Designing a Minibinder for the Chaperone NapD

The target is NapD from Methylobacteriaceae, a chaperone that assists the maturation of periplasmic nitrate reductase. The site considered here is built mainly from beta strands, with a short loop adjoining them, and the binder is a helical protein of 80 residues. Every complex described is a model, and every binding outcome is a prediction drawn from such models, not a measurement.

Target sequence: MREPSSWSRRDLLSGRPAASAAPADEHHVTGLIVHARPEHLSEVLAVLRVIPGLDVHGDSPTGKIVVTLETRSQDDVVQRLGEIGELPGVLSTALVYHRFG

Starting binder sequence: SPLSEEEIRSIEELLEVMYEILGKNYPEAAEKNLKEAKELLKKNDYEKFIKLFRDFIDEYGSVSEETAESFIKIFKPALQ

Backbone model:
Amino acid sequence: MREPSSWSRRDLLSGRPAASAAPADEHHVTGLIVHARPEHLSEVLAVLRVIPGLDVHGDSPTGKIVVTLETRSQDDVVQRLGEIGELPGVLSTALVYHRFG
Amino acid sequence: SPLSEEEIRSIEELLEVMYEILGKNYPEAAEKNLKEAKELLKKNDYEKFIKLFRDFIDEYGSVSEETAESFIKIFKPALQ
């Protein structure tokens, strides 16, 4: 089991913390293609539509779904991508872009 | 700046899906437009690329104005 906490300890000990306020104010926009089995398309769409920050822009008869994901941190992007990839009926997710500002 | 080959491939996959959605009732027009869009992308002619895509949506798209605008907005971040 890896121990990720060591880097946060260094930040706490310095006289100027990392610009931690910026991560809470970041605006991440991620463009994705979710590929669902066509026979599961409606169930996948229903789940995608209730995920916070995720917008469904359209779907194809072959089960391809164009979505965008807006989050406030990179960790949230990673978490959401994992959740989407594990949905029943999802064959794959393809990241097209990831921007933050 | 120019897109890498990986970025171009990802955007081409996105284009293929979008034209499949938009051109459901006009598959021959969608295929023709998609080929031209890919060529413009490879030439880094993003202004003509967006215009071509918008013109296709206006003439052949079977989606709402809000959905059409959403598709255009998706390309802006992808094209940087």

The target's strands offer nonpolar side chains, including Ile33, Val66, Ala94 and Val96, alongside His57, Lys64, Tyr97 and Arg99. A more polar stretch runs from Gly58 through Ser60 into the loop at Pro61 and Thr62. The starting binder meets this surface with Ser10, Glu13, Leu14, Val17, Met18, Glu20 and Ile21 of helix 1, and with Ser70, Phe71, Ile74, Pro77 and Ala78 of helix 4. Each variant is made from, and compared with, the current lead, which at the outset is the starting design.

The first variant carries E20R in helix 1, and computed binding goes down sharply. The binder's Glu20 lies against target Ser60 and Thr62 and forms a hydrogen bond with Thr62. With arginine in its place, the binder cannot be positioned reliably on the target. A carboxylate readily accepts a hydrogen bond from a hydroxyl group, whereas arginine is a longer, positively charged donor, so the loss of that pairing is a plausible cause.

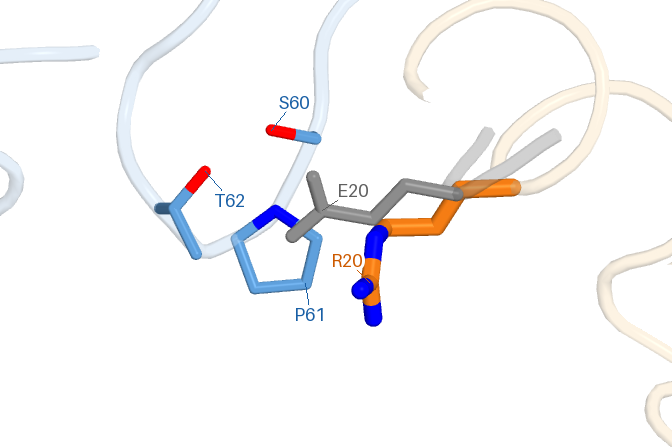
E20R is shown with the old side chain in gray, the new one in orange, and target Ser60, Pro61 and Thr62 in blue. Throughout, dashed lines are the polar contacts of just the one model drawn; only those that persist from model to model count as bonds in the text.

With E20V, the predicted effect is strongly negative. No dependable binding arrangement emerges. Valine is short and nonpolar, and its side chain cannot replace the hydrogen bond to target Thr62. Since it is uncharged, an added positive charge cannot be the only way to upset this position.

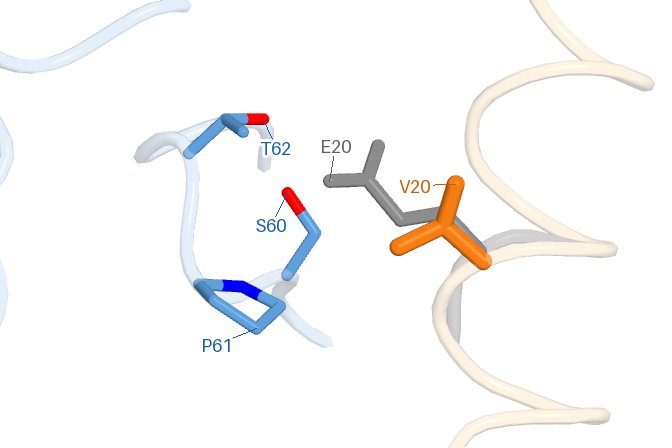
The E20V variant is laid onto the earlier design's pose beside target Ser60, Pro61 and Thr62.

The substitution E20I also sends computed binding far down, and the placement of the binder is again uncertain. Isoleucine offers more nonpolar surface than valine, but apparently this is no substitute for a polar group suited to the hydroxyls of target Ser60 and Thr62. The current lead keeps Glu20.

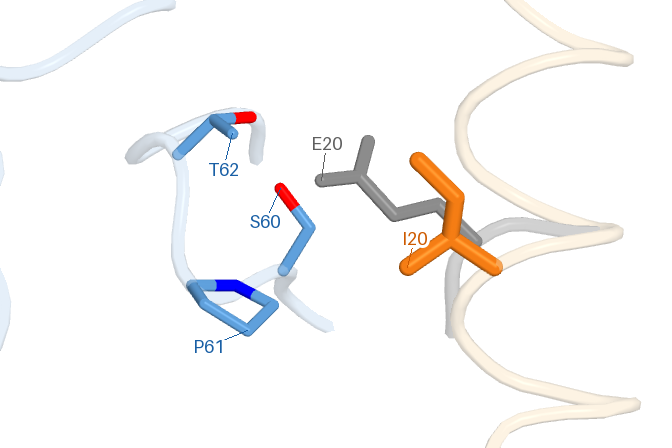
E20I is shown near target Ser60, Pro61 and Thr62.

In helix 4, S70Q has a negative predicted effect, though a smaller one than the preceding substitutions. The binder's Ser70 rests against target His57, while the glutamine variant is modeled too uncertainly for contacts to be assigned. Both side chains are polar and neutral, which suggests that the extra length of glutamine is hard to accommodate. Serine stays.

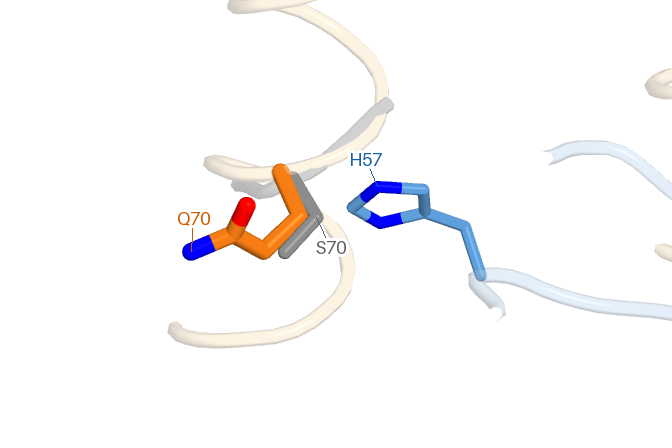
The S70Q variant is superimposed on the earlier design's pose next to target His57.

S10A, in helix 1, leaves computed binding about the same. The binder's Ser10 touches target Val96, and alanine does so too. Removing the hydroxyl leaves a small side chain that suits a helix and can still meet a nonpolar neighbor. With no clear gain, the substitution is not carried forward.

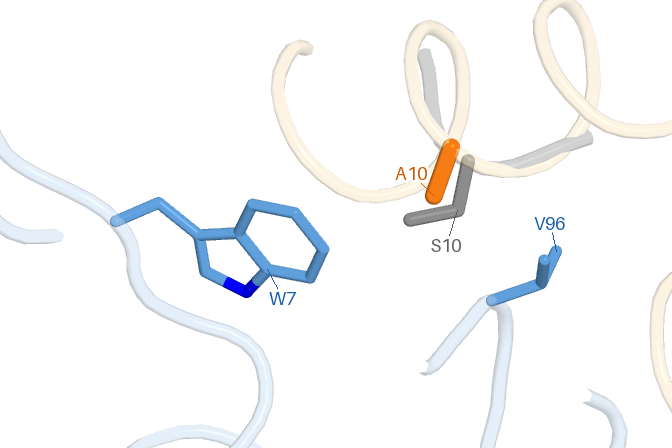
S10A is shown with target Trp7 and Val96, the old binder laid onto the new pose.

For V17W, computed binding goes down steeply. The binder's Val17 sits in the middle of the contacting face of helix 1, among target Ile33, Lys64 and Val66, where a compact hydrophobic group is a natural fit. The tryptophan variant has no well-defined position on the target. Its large, rigid ring probably keeps the helix from settling against the strands, and valine is retained.

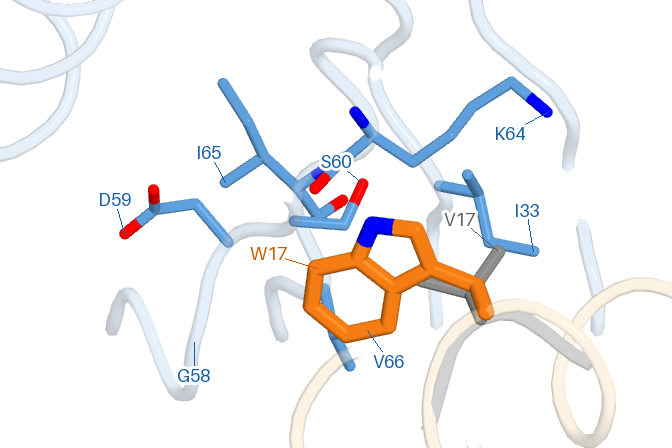
The V17W variant is laid onto the earlier design's pose among target residues including Ile33, Lys64 and Val66.

The predicted effect of F71A, in helix 4, is roughly neutral. The binder's Phe71 leans on target His57, whereas alanine makes no consistent contact. Elsewhere in the binder, Ser70 loses contact with target His57 and Ile74 no longer packs against target Thr68 and Tyr97, while Glu20 gains a hydrogen bond to target Ser60. These changes may offset one another. The ring appears dispensable, but removing it brings no advantage, so the current lead is unchanged.

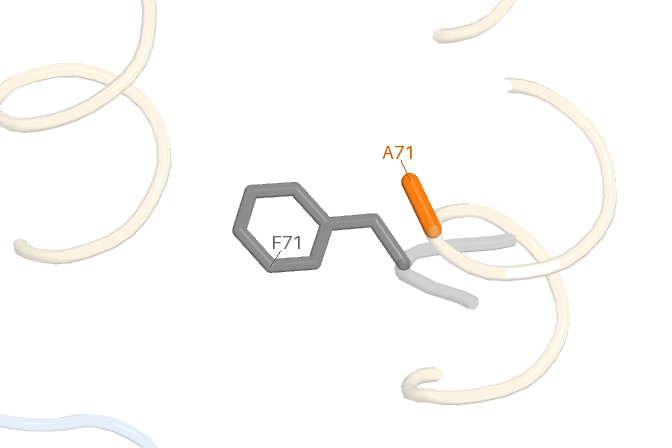
F71A is shown with the old binder laid onto the new pose and no target residue close enough to draw.

At the same position, F71N makes computed binding go down. The model no longer settles on a trustworthy complex. Loss of the ring's contact with target His57 is an insufficient explanation, because alanine loses it too. More likely, the polar amide of asparagine is poorly suited to this spot, or its low helical propensity unsettles helix 4. Phe71 remains in the binder.

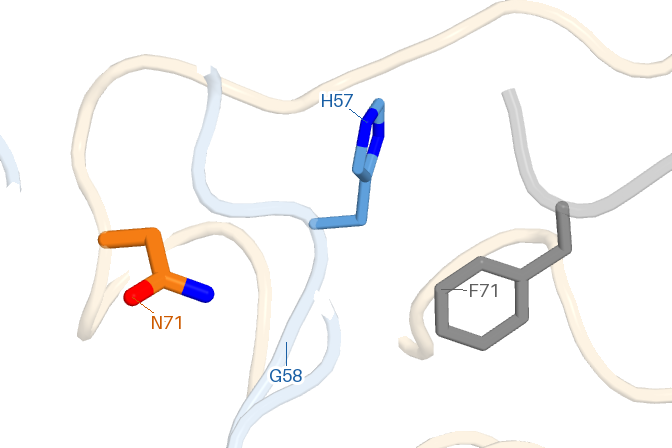
The F71N variant is placed on the earlier design's pose near target His57 and Gly58.

Back in helix 1, E13Y has a strongly positive predicted effect. The binder's Glu13 contacts target Ile33, and tyrosine keeps that contact while also reaching target Ala94. Both partners are nonpolar, so an aromatic ring plausibly covers them better than glutamate does, without the cost of holding a charge beside a hydrophobic patch. This variant becomes the current lead.

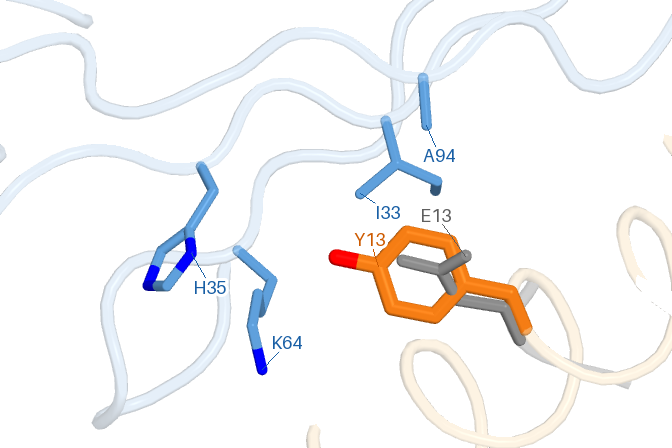
E13Y is shown with target Ile33, His35, Lys64 and Ala94.

When E20H is made in this new lead, computed binding goes down by a wide margin. The binder's Glu20 still touches target Ser60 and hydrogen bonds to Thr62 in the lead, but the histidine variant cannot be placed with assurance. Histidine can form hydrogen bonds, so polarity alone seems insufficient. The reach, flexibility or negative charge of glutamate may be what counts, and it is kept.

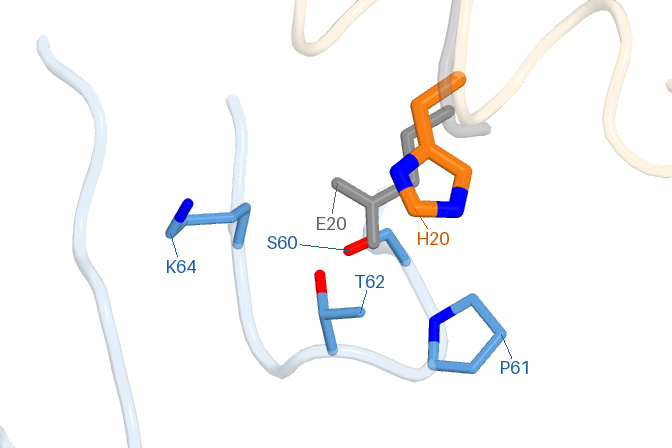
E20H is shown alongside target Ser60, Pro61, Thr62 and Lys64.

S10A, now combined with the binder's Tyr13, produces no appreciable change in computed binding. Serine and alanine each contact target Val96, as they did before. The tyrosine about one helical turn away does not seem to alter the needs of this position, and Ser10 stays in the lead.

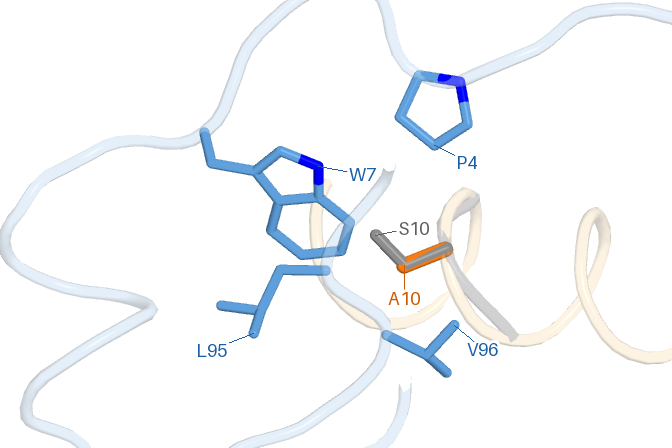
S10A is shown near target Pro4, Trp7, Leu95 and Val96, with the old binder overlaid on the new pose.

The next variant carries I21R, and the predicted effect is large and negative. The binder's Ile21, in helix 1, lies along target Gly58, Asp59 and Ser60. Because glycine has no side chain, a neighbor can pack closely against the strand backbone there. Arginine could in principle pair with target Asp59, but no credible complex is obtained. Close packing may matter more here than an opposite charge, and the variant is set aside.

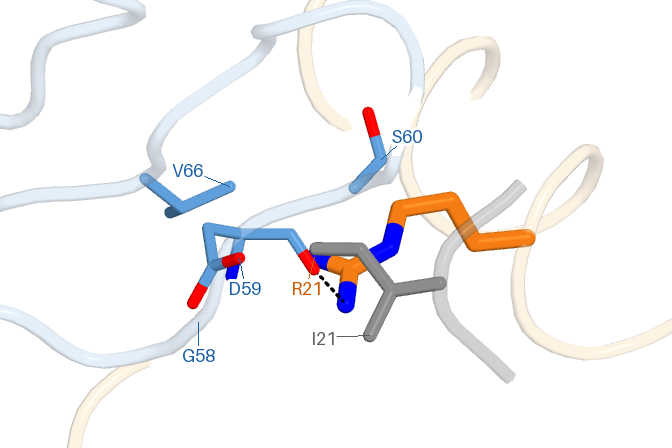
I21R is shown with target Gly58, Asp59, Ser60 and Val66.

Computed binding goes down markedly with Y13M. The binder's Tyr13 spans target Ile33 and Ala94, whereas methionine retains only the contact with Ala94. Methionine is hydrophobic, so the benefit of tyrosine probably involves more than removing the original charge. A broad, rigid ring seems to bridge this patch in a way that a slender, flexible chain does not. The lead keeps tyrosine.

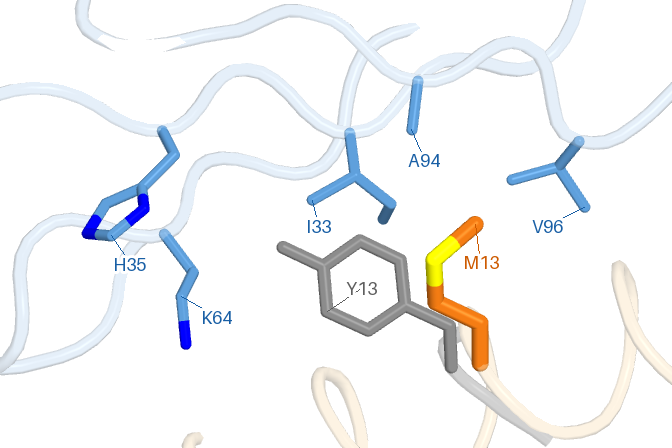
Y13M is shown among target Ile33, His35, Lys64, Ala94 and Val96.

E20R, made this time in the lead containing Tyr13, again has a strongly negative predicted effect. The defined contacts of glutamate with target Ser60 and Thr62 give way to an unresolved binding arrangement. Better packing farther along helix 1 evidently does not compensate for the change, and the substitution is discarded.

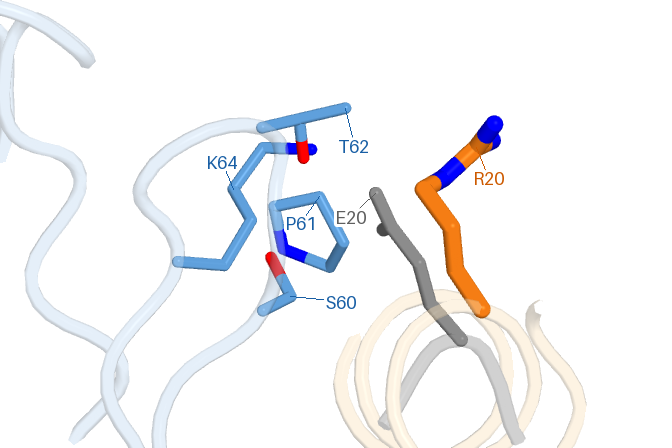
The E20R variant is laid onto the earlier design's pose by target Ser60, Pro61, Thr62 and Lys64.

With I21N, computed binding goes far down. Isoleucine fits against target Gly58, Asp59 and Ser60, but the asparagine variant yields no reliable placement. Both a long charged residue and a short neutral polar one thus fare badly in the predictions. The simplest inference is that binder position 21 needs nonpolar bulk, even though the target residues opposite it are not hydrophobic. Isoleucine is retained.

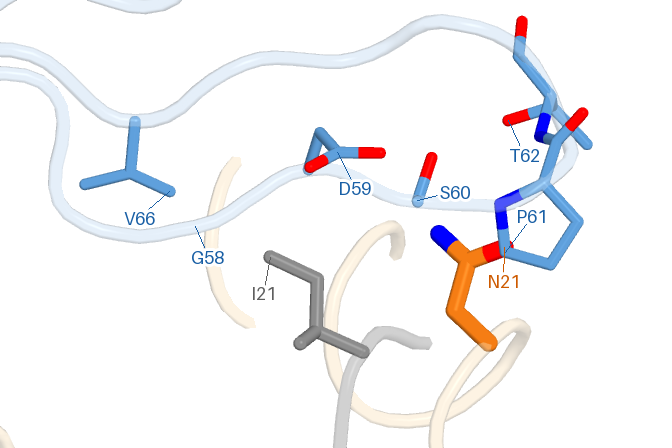
The I21N variant is superimposed on the earlier design's pose with target Gly58 through Thr62 and Val66.

Near the end of helix 4, P77M makes computed binding go up substantially. In the current lead, Pro77 contacts target Tyr97 and forms a backbone hydrogen bond with target Arg99. Methionine preserves these interactions and also packs against Arg99. Its flexible side chain suits both an aromatic face and the hydrocarbon portion of arginine, and replacing proline relaxes a constraint on the backbone.

The changes extend beyond the substituted residue. The binder's Ala78 gains a backbone hydrogen bond to target Arg99, and its Ser10 gains a hydrogen bond to the backbone of target Leu95. Meanwhile, packing is lost between binder Leu14 and target Val66, and between binder Ile74 and target Tyr97. The improvement may come from the new side chain, the freer backbone or both. This variant, carrying E13Y and P77M, becomes the current lead.

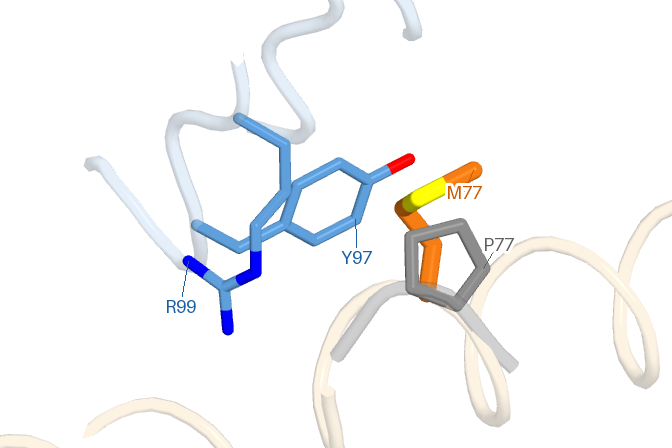
P77M is shown beside target Tyr97 and Arg99.

In this background, the predicted effect of S10A is essentially neutral. The binder's Ser10 now hydrogen bonds to the backbone of target Leu95, and alanine exchanges that bond for contact with target Val96. The two interactions appear to be of similar value, a reminder that a hydrogen bond seen in a model need not be essential. Serine is left in place.

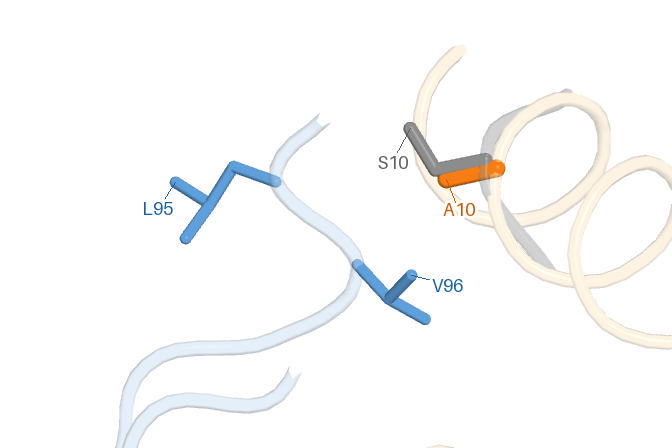
S10A is shown with target Leu95 and Val96.

I50L, in helix 3, leaves computed binding about level. Neither isoleucine nor leucine makes sustained contact with the target from this position, and the two are alike in size and hydrophobicity. The hydrogen bond from binder Ser10 to the backbone of target Leu95 disappears, again without evident cost. The substitution is not adopted.

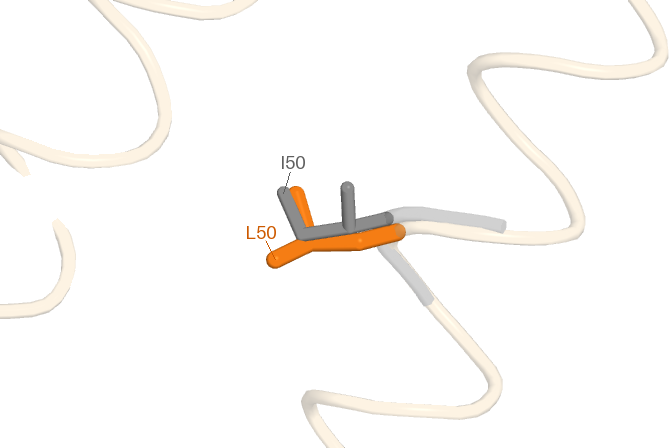
I50L is shown with no target residue near enough to be drawn.

The best design overall combines E13Y and P77M. Its computed binding is far above that of the starting design, and its interface is modeled with confidence.

Final binder sequence: SPLSEEEIRSIEYLLEVMYEILGKNYPEAAEKNLKEAKELLKKNDYEKFIKLFRDFIDEYGSVSEETAESFIKIFKMALQ

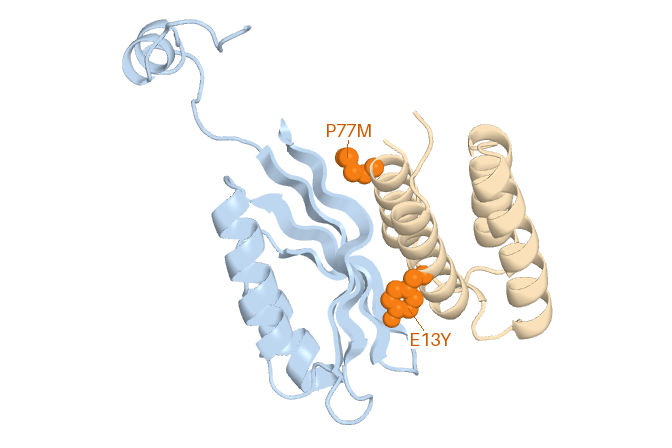
The whole final complex is shown with the target in pale blue, the binder in pale orange, and the side chains introduced by E13Y and P77M as orange spheres.

The predictions favor a binder that lays well-fitted nonpolar side chains across the strands of NapD and holds a specific polar contact at the neighboring loop. On helix 1, this means an aromatic ring at position 13 to span target Ile33 and Ala94, a compact hydrophobic residue at 17 against target Ile33 and Lys64, and isoleucine at 21 along target Gly58 to Ser60. Position 20 favors glutamate over every alternative tried, and in the final model it hydrogen bonds to target Ser60 and Thr62. Position 10 accepts either serine or alanine.

On helix 4, the predictions favor methionine over proline at 77, against target Tyr97 and Arg99, and the small serine at 70 beside target His57. Position 71 tolerates phenylalanine or alanine. The binder's Leu14, Ile74 and Ala78 also contact the target, but their preferences are untested. The changes to avoid, on this computed evidence, are replacing the glutamate at 20, putting polar or charged residues at 21, crowding 17 with tryptophan, giving up the ring at 13, and introducing glutamine at 70 or asparagine at 71.